Researcher: This site on a bacterial DUF4286 family protein asks a binder to cover both a helix and neighbouring strands, where exposed charges mix with nonpolar side chains and backbone groups. The binder is a nanobody, numbered sequentially along its chain.

Target: MSTVYEVDLDLDAAIAEDYLAWLREHVAEILALPGFVDAQIQAVRDPAPASDRVRLCVSYRLDGPASLEAYLRDHAPRLRAQGMERFGGRFSASRRVMDILPR

Starting nanobody: QVQLVESGGGSVQAGGSLRLSCAASGVTLSNYLMGWFRQAPGKQREFVAAIDWSGGSTYYADSVKGRFTITRDNAKNTMYLQMDSLKPEDTAVYYCNALNDDIGRKSKWYWGQGTQVTVSS

Modeller: All the structures and binding effects here, however plausible, are computed rather than measured.

Researcher: How does affinity compare if the binder takes L33->I in CDR1 and K106->R in CDR3?

Modeller: Predicted affinity is higher, and this becomes the working design. I33 keeps target M84 and trades R80 for A81. K106 paired with target D10; R106 pairs with D8, hydrogen-bonds to S92 and lies along S92 to S94, despite the nearby positive R55. Arginine's broad, donor-rich tip may suit this strand, but the two changes share the credit.

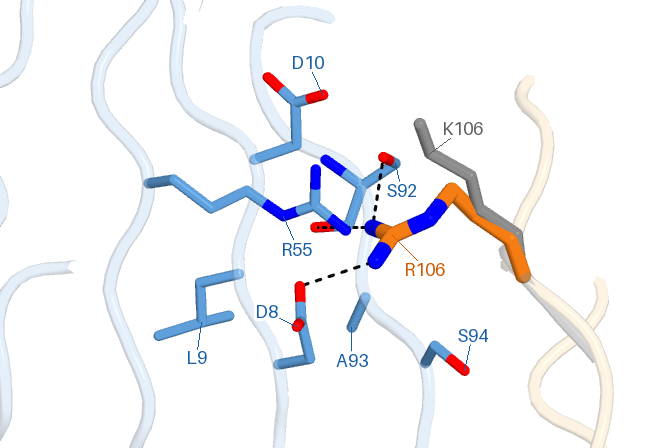
K106->R near target D8, D10, R55 and S92 to S94, with the old side chain gray, the new orange and target residues blue. The close-ups each come from a single predicted structure, whose polar contacts are dashed; the description keeps to bonds found in a majority of the models.

Researcher: Would D52->L in CDR2 bind less well?

Modeller: Yes, it is predicted to, so D52 stays. Either residue touches target P77, but binder I33 loses A81. Leucine may shift the neighbouring packing unfavourably.

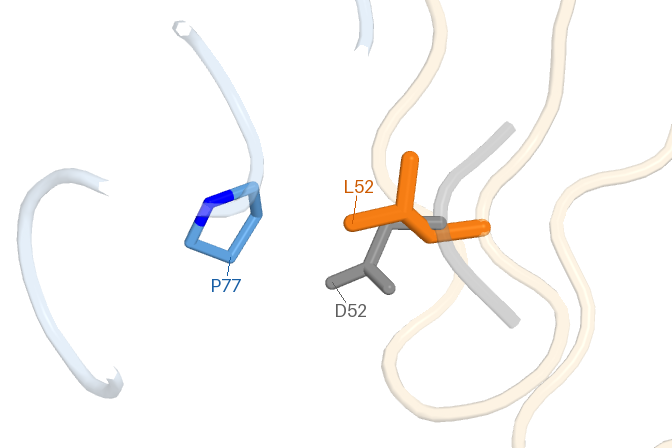
D52->L beside target P77.

Researcher: Tell me what R106->K with S107->D, both in CDR3, does to affinity.

Modeller: It lowers predicted affinity sharply. Lysine returns to target D10, giving up arginine's hydrogen bonds. D107 keeps the backbone pairing with target A93 but loses serine's side-chain bond there. It also forms a salt bridge with target R95 while binder D101 loses its own, suggesting that the acids compete.

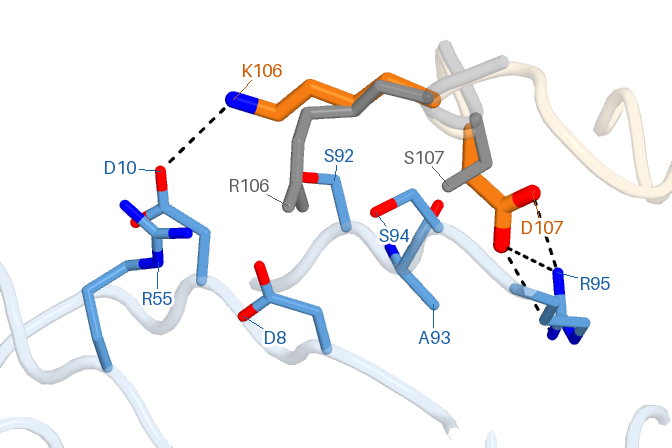
R106->K and S107->D near target D8, D10 and S92 to R95.

Researcher: Would Y59->V in CDR2 with G104->N in CDR3 make binding worse or better?

Modeller: Far worse in the prediction, with no reliable placement. Y59 lay against target R78 and A81 and bonded to the R78 backbone, while G104 paired backbones with target R95. Valine may lack reach, or asparagine may crowd the strand.

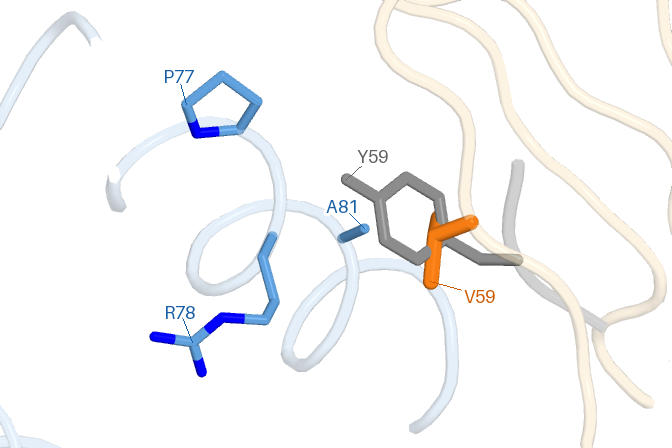
Y59->V near target P77, R78 and A81.

Researcher: Does G55->S in CDR2 favour binding or disfavour it?

Modeller: The model favours it, and S55 joins the working design. Neither residue has a lasting target contact, though binder I103 gains target V97. Serine might steady the loop, but the contacts offer no clear explanation.

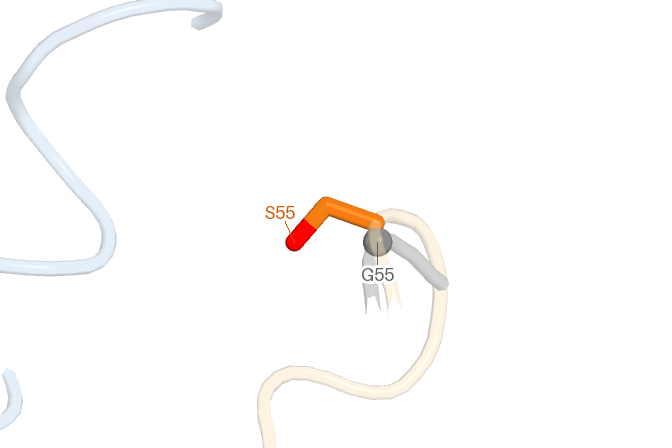
G55->S, with no target residue close enough to draw.

Researcher: How would I33->V with R106->H compare?

Modeller: Expected affinity is much lower. V33 retains target M84 but loses A81. Histidine, shorter and mostly neutral, replaces arginine's D8 salt bridge and strand packing with a hydrogen bond to target S94. New contacts elsewhere in CDR3 apparently cannot compensate.

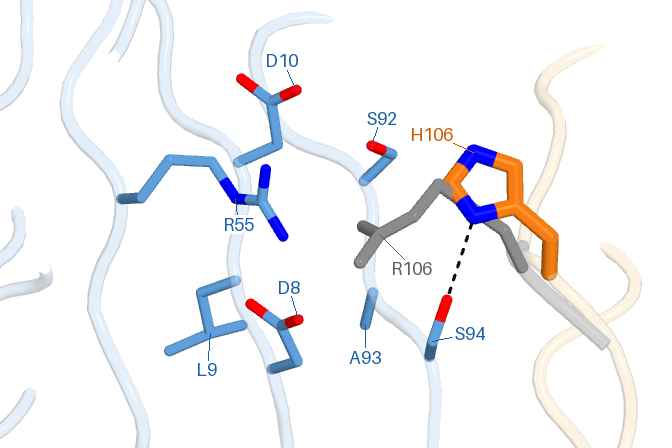
R106->H near target D8, R55 and S92 to S94.

Researcher: Would Y59->H with I103->H bind less well?

Modeller: No, about as well by prediction, so the working design stands. H59 keeps target A81 and exchanges R78 for a hydrogen bond to E85. In CDR3, H103 keeps target R95 but loses V97, and binder L99 leaves target M84. Gains and losses may cancel.

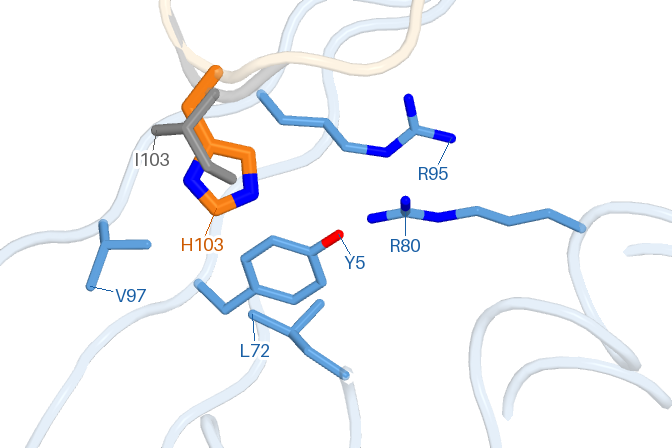
I103->H near target Y5, R95 and V97.

Researcher: What does R105->D with W109->D do in CDR3?

Modeller: It greatly lowers predicted affinity and leaves the binding mode uncertain. R105 only grazed target A93 and S94, whereas W109 covered M84, G88, G89 and F91 and bonded to the F91 backbone. A small acid seems ill suited to that patch, though either change could contribute.

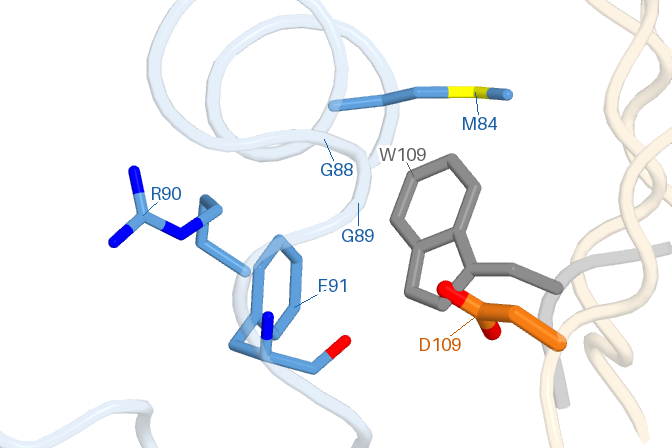
W109->D near target M84, G88, G89 and F91.

Researcher: Is I33->W with D52->L worse or better?

Modeller: Better, as modelled, and both enter the working design. W33 gives up target A81 but spans P77 and M84, while L52 touches P77 as aspartate did. Binder F37 and F47 lose M84, and Y59 loses its bond to target R78. Since leucine was unfavourable beside I33, the larger ring probably drives the gain or gives leucine a better partner.

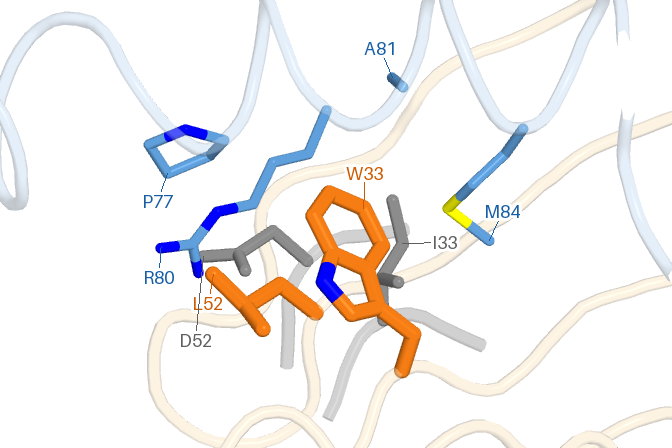
I33->W and D52->L near target P77, R80, A81 and M84.

Researcher: Does L52->G favour binding?

Modeller: The prediction disfavours it. Glycine loses target P77, although binder Y59 regains its bond to the R78 backbone. With W33 present, a side chain against the proline ring seems worth keeping.

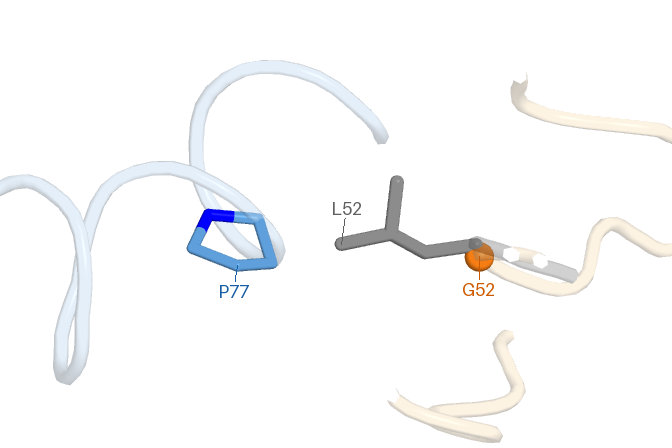
L52->G beside target P77.

Researcher: How does Y59->Q with R106->T compare?

Modeller: Computed affinity is far lower, and no dependable pose emerges. The pair removes tyrosine's ring from target P77, R78 and A81, and arginine's charge from D8. Weakening both sides of the site may be too much.

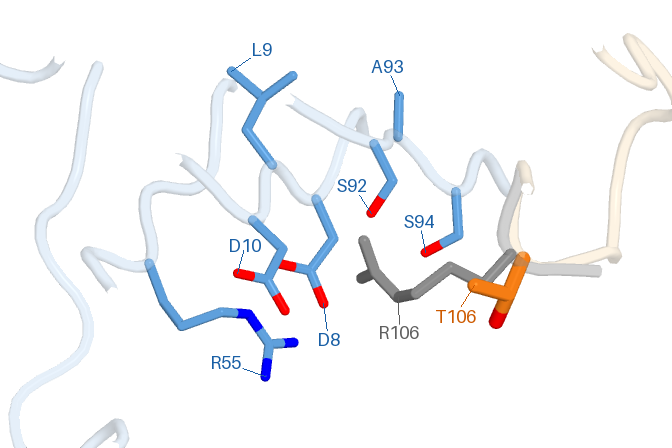
R106->T near target D8, R55 and S92 to S94.

Researcher: Would G104->A with R106->S bind less well?

Modeller: Yes, much less well in the model. A104 loses the backbone bond to target R95, and S106 touches only S94. Binder S107 also loses its side-chain bond to target A93, while I103 picks up Y5 and L72. The loop appears to slip along the strand, and either change could be responsible.

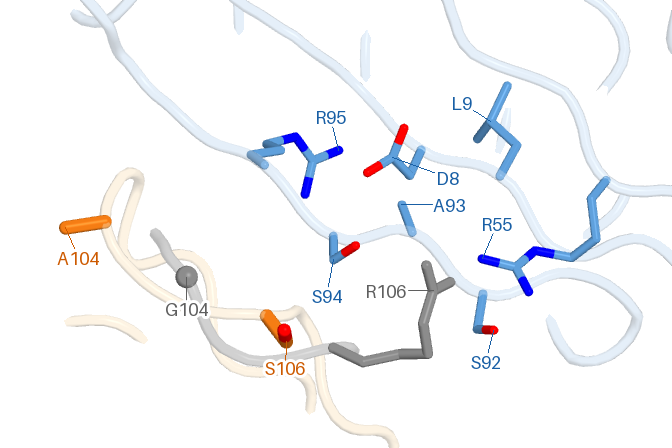
G104->A and R106->S near target D8 and S92 to R95.

Researcher: Tell me what W109->F does alone.

Modeller: It cuts predicted affinity steeply. Phenylalanine touches the same target residues but lacks the indole NH that bonds to the F91 backbone. That donor probably matters, perhaps along with the larger ring.

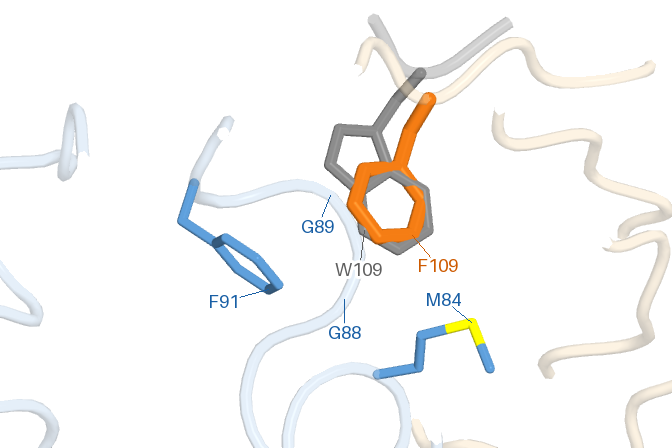
W109->F near target M84, G88, G89 and F91.

Researcher: Would W109->M be worse or better?

Modeller: Far worse by prediction, without a trustworthy pose. Methionine offers neither a flat ring for the target's glycines nor a donor for F91, suggesting that hydrophobicity alone is insufficient.

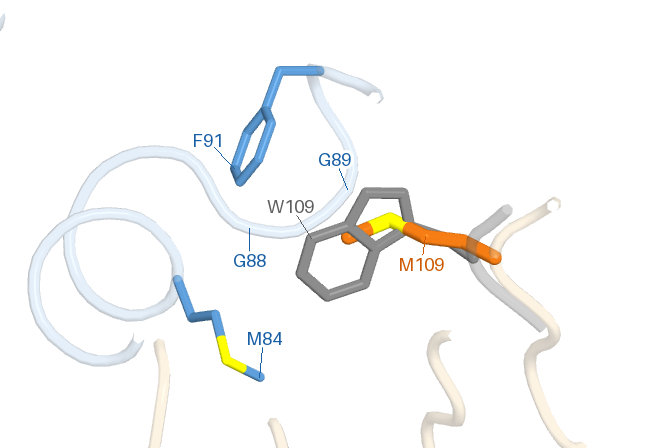
W109->M laid onto the earlier design's pose, near target M84, G88, G89 and F91.

Researcher: Does Y59->R favour binding or disfavour it?

Modeller: It is predicted to disfavour it. Arginine keeps target A81 and gains a salt bridge with E85, but leaves P77 and R78. An exposed ion pair may not repay the lost ring packing, even with new contacts elsewhere.

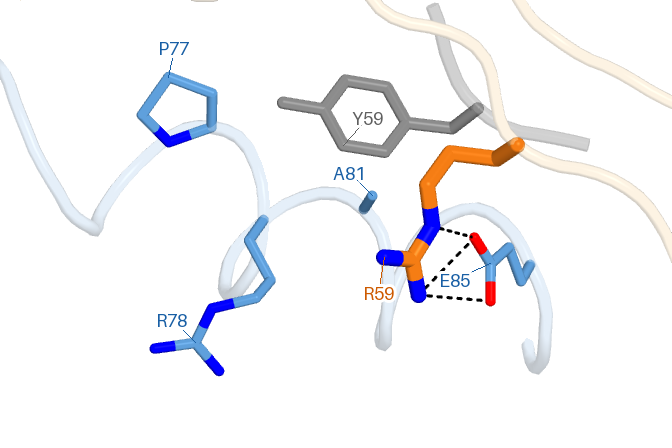
Y59->R near target P77, R78, A81 and E85.

Researcher: How does S107->L compare?

Modeller: Predicted affinity is much lower, with no convincing placement. Serine bonded to the target A93 backbone through both its own backbone and its hydroxyl. Leucine lacks the hydroxyl and may crowd that close pairing.

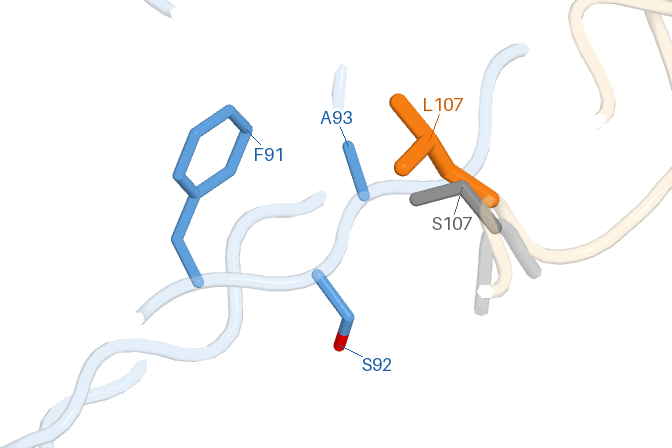
S107->L near target F91, S92 and A93.

Researcher: Which design comes out best, and what does this target want?

Modeller: The best carries L33->W, D52->L, G55->S and K106->R. It has a confidently modelled interface and is predicted to bind far better than the start.

Best design: QVQLVESGGGSVQAGGSLRLSCAASGVTLSNYWMGWFRQAPGKQREFVAAILWSSGSTYYADSVKGRFTITRDNAKNTMYLQMDSLKPEDTAVYYCNALNDDIGRRSKWYWGQGTQVTVSS

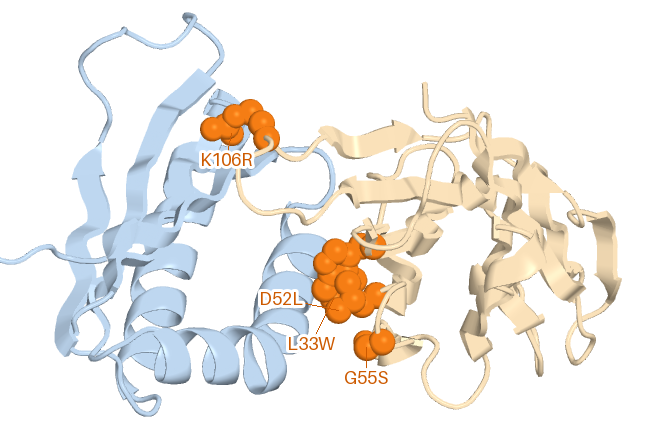
The final complex, with the target pale blue, the binder pale orange and side chains that differ from the start as orange spheres.

Modeller: On the target helix, the predictions favour broad nonpolar coverage of P77 to M84 by binder W33, L52 and Y59. S55 is favoured without direct contact.

Along the strands, they favour CDR3 pairing backbones with target R95 and A93 through G104 and a small, hydroxyl-bearing S107. Binder D101 meets target R80 and R95, while R106 reaches D8 and S92, although positions 104 and 106 were never varied alone. W109 supplies both a broad ring and a donor for the target F91 backbone.

The predictions argue against replacing W109, adding bulk at 107, stripping the side chain from 52, or trading Y59's packing for a salt bridge.